User: The target is RNA polymerase sigma-E factor.

Target sequence: MTRGAEATLHAFVEGRRTALFRSAYLLCGNRDEAEDLVQTTLVRVVLGARRHGRLENLDAYARKTLVNTFISARRRFWRREQAYGELPDLPGRPVDNDTGLMVRAALAELAPQQRAVLVLRYWEDLSVAATAELLGMRESTVKSHTARGLAALKAAVREEYV

Starting minibinder: PNFALLFLIGSGYEEDEDGILTFYFYYEDGDDIVVKEVSYDLRDYSSYADVFDAIDADPFLKENPKAILMALLGLLAHYKRKYRR

Structure prediction before any mutation:
Amino acid sequence: MTRGAEATLHAFVEGRRTALFRSAYLLCGNRDEAEDLVQTTLVRVVLGARRHGRLENLDAYARKTLVNTFISARRRFWRREQAYGELPDLPGRPVDNDTGLMVRAALAELAPQQRAVLVLRYWEDLSVAATAELLGMRESTVKSHTARGLAALKAAVREEYV
Amino acid sequence: PNFALLFLIGSGYEEDEDGILTFYFYYEDGDDIVVKEVSYDLRDYSSYADVFDAIDADPFLKENPKAILMALLGLLAHYKRKYRR
Repeated sequence: MTRGAEATLHAFVEGRRTALFRSAYLLCGNRDEAEDLVQTTLVRVVLGARRHGRLENLDAYARKTLVNTFISARRRFWRREQAYGELPDLPGRPVDNDTGLMVRAALAELAPQQRAVLVLRYWEDLSVAATAELLGMRESTVKSHTARGLAALKAAVREEYV
Repeated sequence: PNFALLFLIGSGYEEDEDGILTFYFYYEDGDDIVVKEVSYDLRDYSSYADVFDAIDADPFLKENPKAILMALLGLLAHYKRKYRR
């Protein structure tokens, strides 16, 4: 890959940082982890593009790389799944944290595997089969986590009279 | 426009003074931003769990996985904000 093509690649990848961060934040539930995930992903995308000499479909490539990088990191984290639940958003943060912070608080209601499955199925729009392959689960387990994740979100919305 | 073919770039929600909860979905369509609104009159529901079921069954949202996720999370976030302060 030429040096001009590398500059083009870096400029393109940097232009997608915000979208990658949104996906990373939904997956990780922690800003510092999400930033680390985005940085690792961007580095891997650049190295992979140099290796294959391909500048097409970089959006799809970056998204796939983000998810694969997250899953690799989370295989070790599954044994430490309590870390996410131990670092929720702090109560009393300024209210000018619009929907982004409240969405993070809502995701904290989910067990880590349920959160990952919901994000992969709905935000990343992966099929049950693709999600199962990526997570090393059976399709029936992915379906079960999907159903349980939705039920947990519903249970967290108390049956309060409007 | 066929929103299933557009990129969701943002979302929000708002309850107005009449109890109508509206979800906003912002999509990128070329150089334009297109907004889709989906509304629920909370006065028509016995509970927020019933609103959750309506969102889960909404015809537009069923075809838009990102939108349905953001609407369900937005409902929970709205509920928590309302009953925490």

All structures and binding outcomes here are computed predictions, not measurements.

Could Ile68→Leu cost the binder some of its grip on the target?

Model: No, the predicted grip stays about the same. In the binder's third helix, either isomer rests against target Tyr122, although binder Ser47 and Tyr79 lose contact with target Glu159 and Arg158, respectively. The starting design remains the template, the best so far and the basis for the next substitution.

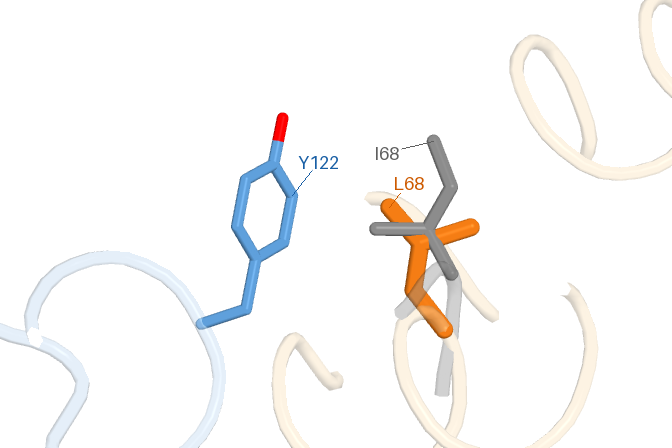
Ile68→Leu beside target Tyr122, with the old side chain gray, the new one orange and the target blue. These views use one predicted model apiece and draw its polar contacts as dashes; some don't hold up in repeat predictions, and the text doesn't count them.

User: Is the Leu73→Val design a better binder than the template?

Model: No, it is predicted to be poorer. Binder Leu73, in the third helix, nestles among target Val103, Ala106, Leu107 and Leu153. With valine, no reliable bound arrangement emerges, perhaps because the shorter side chain underfills this hydrophobic patch. Leucine stays.

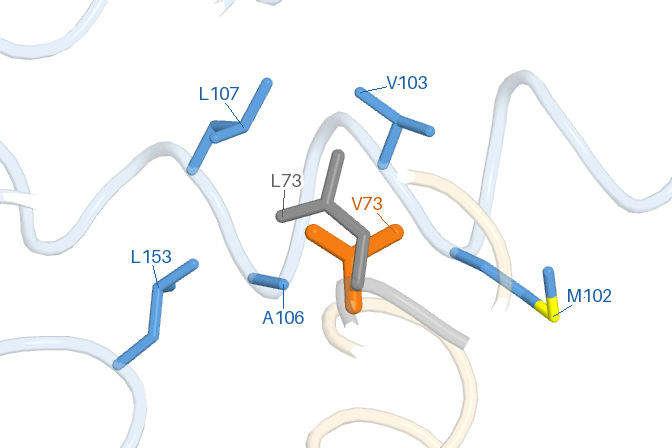
Leu73→Val with target Val103, Ala106, Leu107 and Leu153.

User: Is Asp53→Ser an upgrade for binding?

Model: No, it is a predicted downgrade. Asp53, in the binder's first helix, forms a salt bridge with target Lys154. Neutral serine cannot supply that charge pairing, which may be why the binder's placement becomes uncertain. Aspartate is kept.

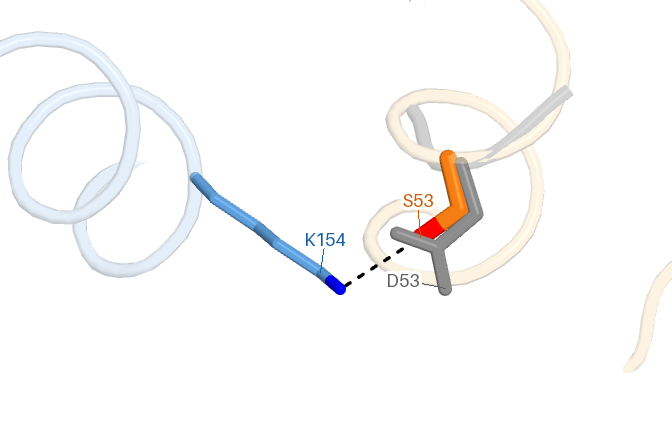
Asp53→Ser beside target Lys154.

User: Would a design with Phe52→Glu, Pro65→Asn and Leu69→Phe be preferred for engaging the target?

Model: No, the template is expected to bind better and is retained. Binder Phe52, in the first helix, lies against target Leu153 and Lys154, while Pro65 and Leu69 in the binder's third helix meet target Tyr122. The new design has no dependable modelled position. Disrupted nonpolar packing is plausible, but no single substitution can be blamed.

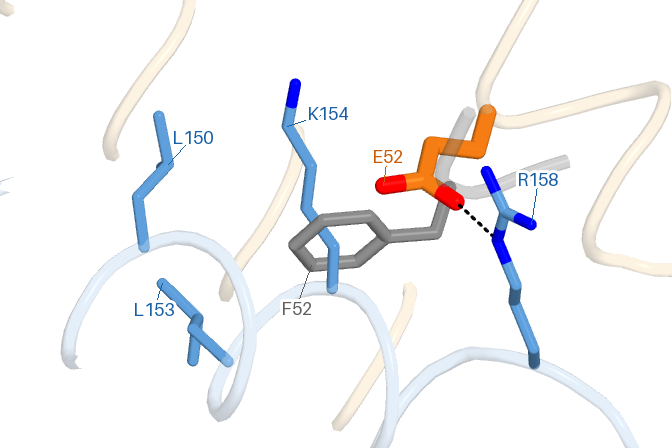
Phe52→Glu with target Leu150, Leu153, Lys154 and Arg158.

User: Could Leu76→Val loosen the binder's grip?

Model: No, the predicted grip tightens greatly. In the binder's third helix, leucine touches target Ala106, Glu109, Ala156 and Val157. Valine keeps target Ala106 and Val157 and exchanges the others for Leu153, suggesting that its compact shape sits better between these target helices. Binder Lys66 also gains a hydrogen bond to the backbone of target Trp123, while some contacts near the target's C-terminus disappear. This design becomes the template.

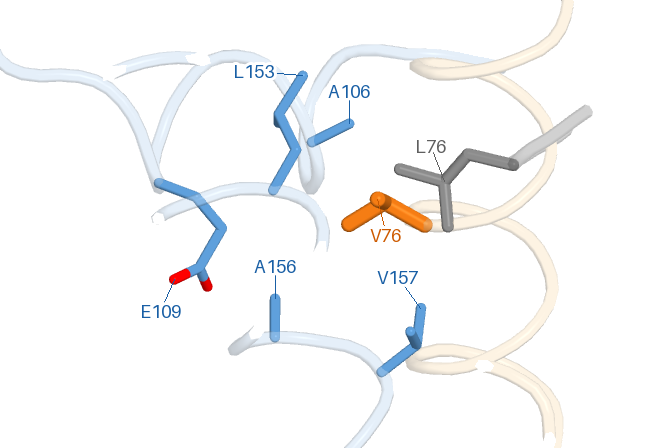
Leu76→Val with target Ala106, Glu109, Leu153, Ala156 and Val157.

User: Does Glu14→Asp make a better binder than this template?

Model: No, a poorer one is predicted, so glutamate stays. Glu14, in the binder's first strand, only grazes target Arg93, and the shorter aspartate has no lasting contact. Binder Ile9 gains packing against target Arg22, while binder Lys66 loses its hydrogen bond to target Trp123. These small shifts do not clearly explain the decline.

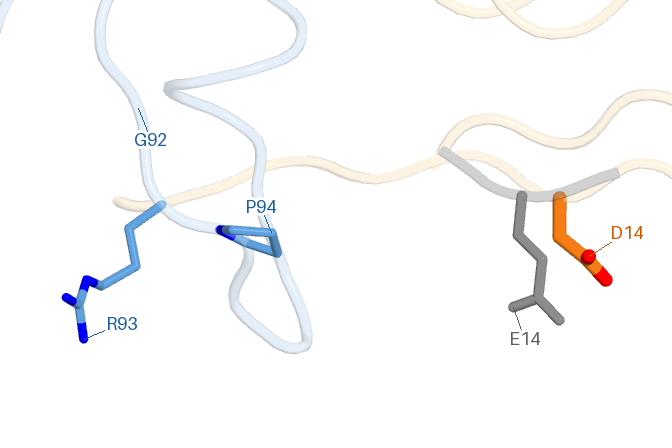
Glu14→Asp near target Gly92, Arg93 and Pro94.

User: Is Leu75→Lys an upgrade over the template?

Model: No, it is a large predicted downgrade and is dropped. Leu75, in the binder's third helix, just brushes target Val157, yet lysine leaves the binder without a convincing placement. So light a contact hardly accounts for this; a charge here might disturb nonpolar packing within the binder itself.

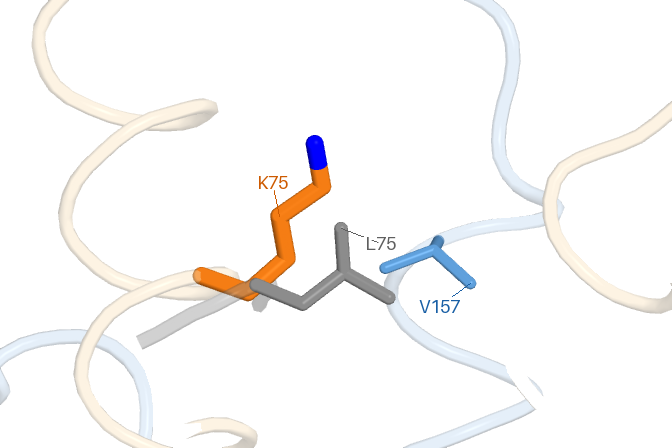
Leu75→Lys, laid onto the template's pose, near target Val157.

User: Would Tyr24→Phe be preferred for engaging the target?

Model: No, neither design is predicted to bind better. Position 24, in the binder's second strand, makes no persistent target contact with or without the hydroxyl. Binder Ser11 gains a backbone hydrogen bond to target Thr99 without evident benefit, and the template stands.

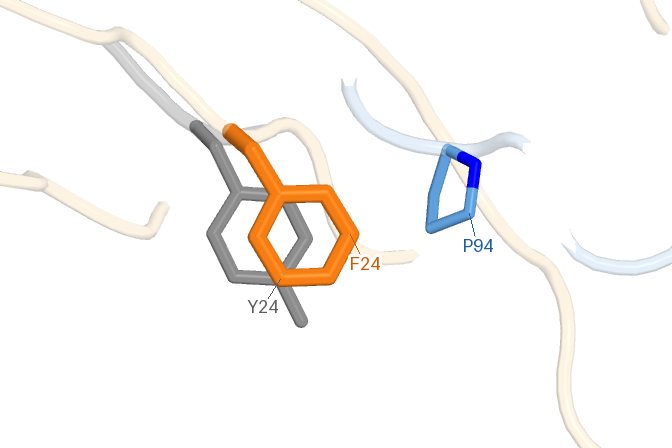
Tyr24→Phe with target Pro94.

User: Could His78→Leu cost the binder some grip?

Model: Yes, the modelled grip loosens, so histidine stays. Neither residue at this position in the binder's third helix holds a contact with the target, leaving the loss unexplained by the interface.

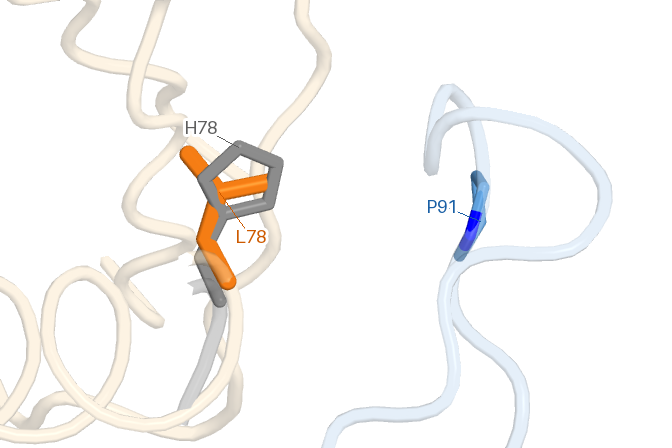
His78→Leu with target Pro91.

User: Is the design with Phe7→Glu, Lys66→Arg and Ile68→Leu a better binder?

Model: Yes, it is predicted to be better. In the binder's first strand, Phe7 has no regular target partner, whereas Glu7 forms a salt bridge with target Arg16. In the third helix, binder Arg66 preserves lysine's packing and hydrogen bond with target Trp123, though it lies near the like charge of target Arg63. Binder Leu68 still meets target Tyr122.

Elsewhere, binder Leu69 gains contact with target Trp123, and binder Lys80 loses packing against target Glu109. The new salt bridge may help, but its effect is not isolated. All three substitutions enter the template.

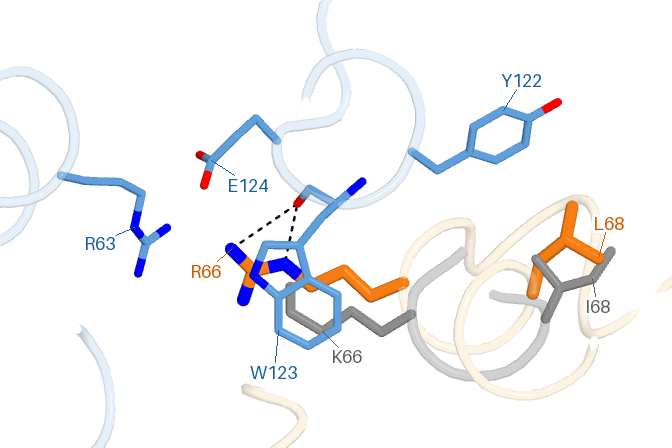
Lys66→Arg and Ile68→Leu with target Arg63, Tyr122, Trp123 and Glu124.

User: Are Gly10→Asn, Leu73→Val and Leu75→Met together an upgrade?

Model: No, they are a computed downgrade, and none is kept. In the binder's first strand, Asn10 turns glycine's faint contact with target Thr99 into a hydrogen bond. Binder Met75, like leucine, only skims target Val157. Binder Val73 retains target Ala106 and Leu107 but loses Val103 and Leu153. Since this valine also fares worse alone, its shorter reach probably contributes.

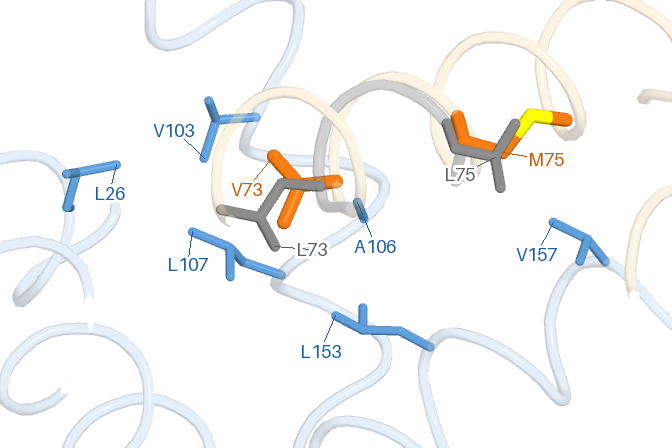
Leu73→Val and Leu75→Met with target Val103, Ala106, Leu107, Leu153 and Val157.

User: Would a design with Glu14→Lys, Ser47→Asp and Tyr79→Val be preferred?

Model: No, neither it nor the template has a predicted edge. Binder position 14 has no stable target partner with either charge, while Asp47, in a binder loop, gains contact with target Tyr161. In the third helix, binder Tyr79 lies against target Ala156, Val157 and Tyr161, whereas valine meets target Val157 and Glu160. Gains and losses may offset each other, and the template is unchanged.

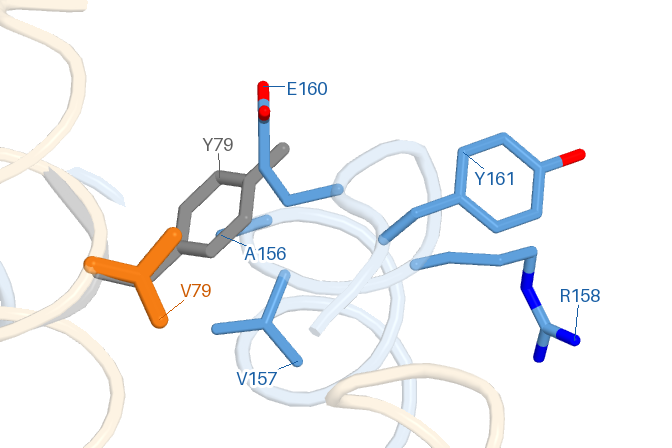
Tyr79→Val with target Ala156, Val157, Glu160 and Tyr161.

User: Could Tyr48→Phe weaken the binder's hold?

Model: No, the expected hold is much as before. Either ring, in the binder's first helix, sits against target Val157, suggesting that the hydroxyl matters little. Binder Lys80 regains packing against target Glu109, but the template keeps tyrosine.

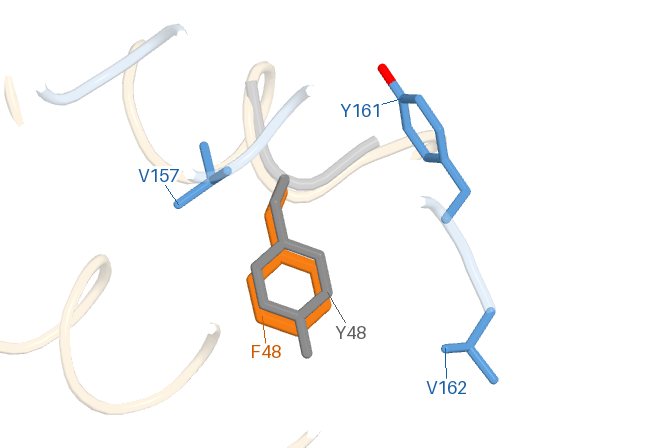
Tyr48→Phe with target Val157, Tyr161 and Val162.

User: Do Ser47→Arg, Ala49→Tyr and Arg66→Val make a better binder?

Model: No, the prediction is far poorer, with no trustworthy bound arrangement. In the template, binder Ser47 has no lasting target contact, binder Ala49 in the first helix touches target Lys154, and binder Arg66 packs against target Trp123 and bonds to its backbone. Tyrosine might crowd alanine's site, and valine's side chain cannot donate a hydrogen bond, but the effects cannot be separated. None is carried forward.

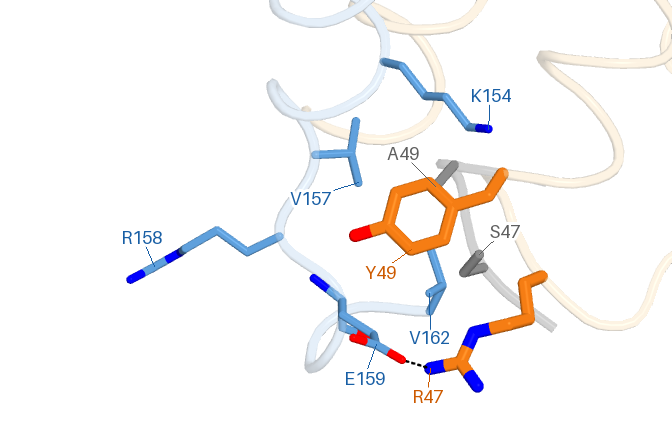
Ala49→Tyr and Ser47→Arg with target Lys154, Val157, Arg158 and Glu159.

User: Is the combination of Leu8→Tyr, Leu72→Val and Lys80→Glu an upgrade?

Model: No, it is a steep predicted downgrade, so the template stands. Position 8, in the binder's first strand, still meets target Trp123. In its third helix, position 72 trades a glancing contact with target Leu150 for one with Leu153. Binder Lys80 touches target Ala105 and forms a salt bridge with target Glu109; glutamate loses both and merely grazes target Met102 and Ala156. Contacts gained elsewhere do not compensate. The charge reversal is a likely cause, though it is not examined alone.

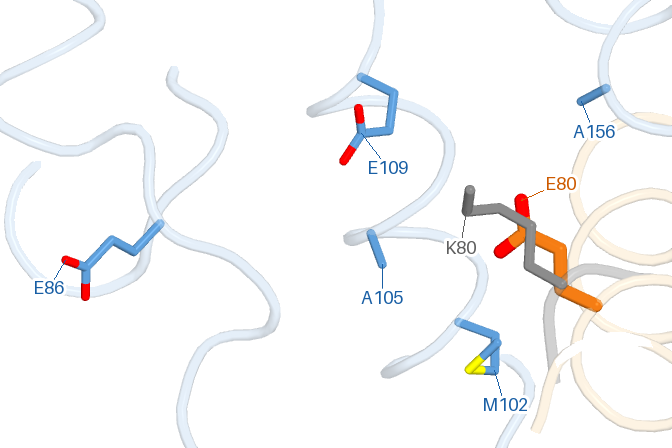
Lys80→Glu with target Met102, Ala105, Glu109 and Ala156.

User: Would Gly74→Met be preferred for engaging the target?

Model: No, predicted binding is about equal, and glycine stays. In the binder's third helix, Gly74 scarcely reaches target Val103, while methionine lies against target Met102. There appears to be room for a side chain here, but little reward for adding this one.

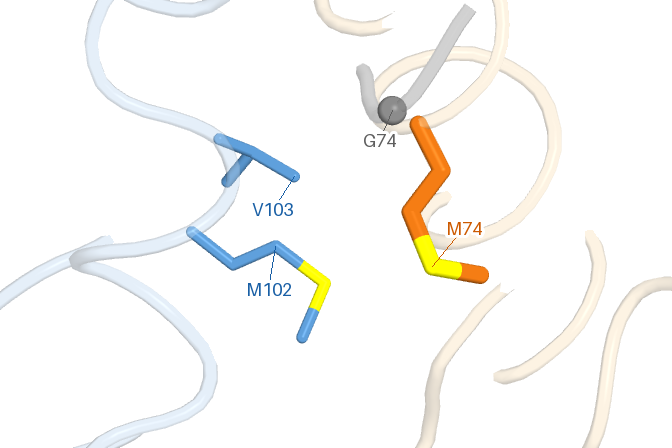
Gly74→Met with target Met102 and Val103.

User: Could Tyr13→Val cost the binder some of its grip?

Model: No, the predicted grip tightens, and valine joins the template. Tyr13, in the binder's first strand, rests against target Met102 and hydrogen-bonds to its backbone, whereas valine has no persistent target contact. Binder Tyr83 also loses contact with target Tyr161. These losses do not explain the gain; possibly the beta-branched valine suits the strand better.

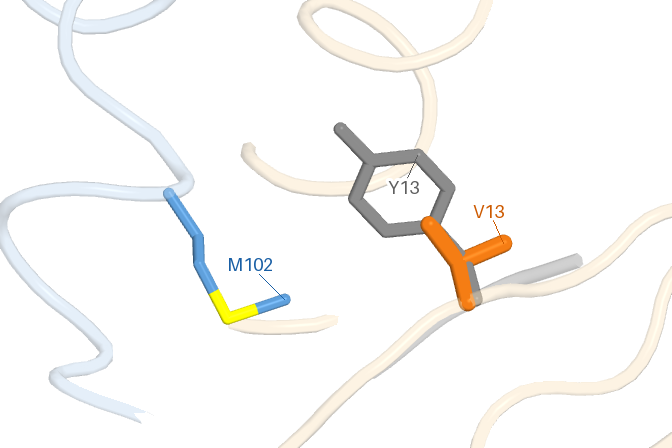
Tyr13→Val beside target Met102.

User: Is the design with Ser11→Leu, Leu75→Ile and Tyr79→His a better binder than this template?

Model: No, they are predicted to be on par. In the binder's first strand, Leu11 replaces serine's backbone hydrogen bond to target Thr99 with light touches on target Thr99, Met102 and Val103. Binder Leu75 packs against target Val157 in this template, while isoleucine only brushes it. Binder His79 keeps tyrosine's packing against target Val157 but not Ala156, and bonds to the backbone of both instead of target Glu159. These exchanges may balance out, and none is adopted.

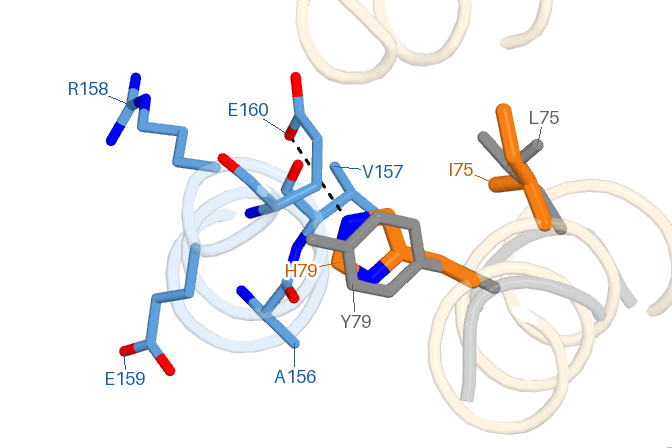
Tyr79→His and Leu75→Ile with target Ala156, Val157 and Glu159.

User: Which design is best overall, and what does this target want from a binder?

Model: The best of the series carries Phe7→Glu, Tyr13→Val, Lys66→Arg, Ile68→Leu and Leu76→Val. It is predicted to bind far better than the start, with a confidently modelled interface.

Its sequence: PNFALLELIGSGVEEDEDGILTFYFYYEDGDDIVVKEVSYDLRDYSSYADVFDAIDADPFLKENPRALLMALLGLVAHYKRKYRR

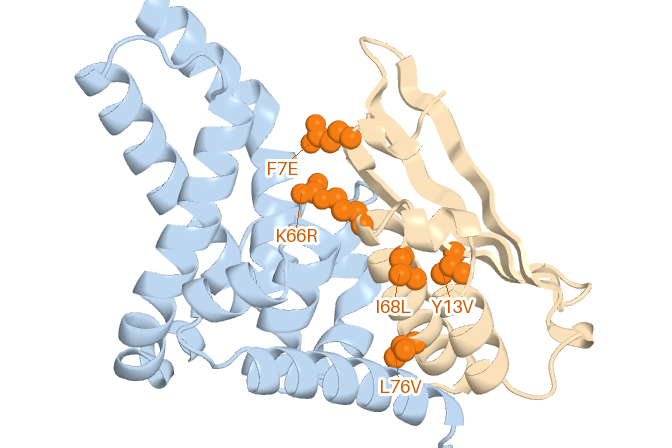
The whole final complex, with the target pale blue, the binder pale orange and side chains that differ from the start as orange spheres.

The predictions favor a closely fitted hydrophobic face on the binder's third helix. Size preferences are local: leucine at 73 reaches target Val103, Ala106, Leu107 and Leu153, while the smaller valine suits 76. Binder Leu8, Pro65, Leu68, Leu69 and Met70 cover the region around target Tyr122 and Trp123, with lysine or arginine at binder position 66 bonding to the backbone there. In the first helix, the favored design has aromatic rings at 48 and 52 and a small residue at 49, facing target Leu153, Lys154 and Val157.

Around this packing, the predictions favor complementary charges: binder Asp53 with target Lys154, binder Lys80 with target Glu109, and binder Glu7 with target Arg16, though only the first is probed alone. Binder Arg66 also pairs with target Glu124 in the final model. Away from steady contact, the binder does better with valine than tyrosine at 13, glutamate than aspartate at 14, and histidine than leucine at 78.

They disfavor shortening binder Leu73, replacing Asp53 with serine and placing lysine at 75. On the weaker evidence of combined substitutions, they also argue against glutamate at binder position 52 or 80, bulk at 49 and valine at 66.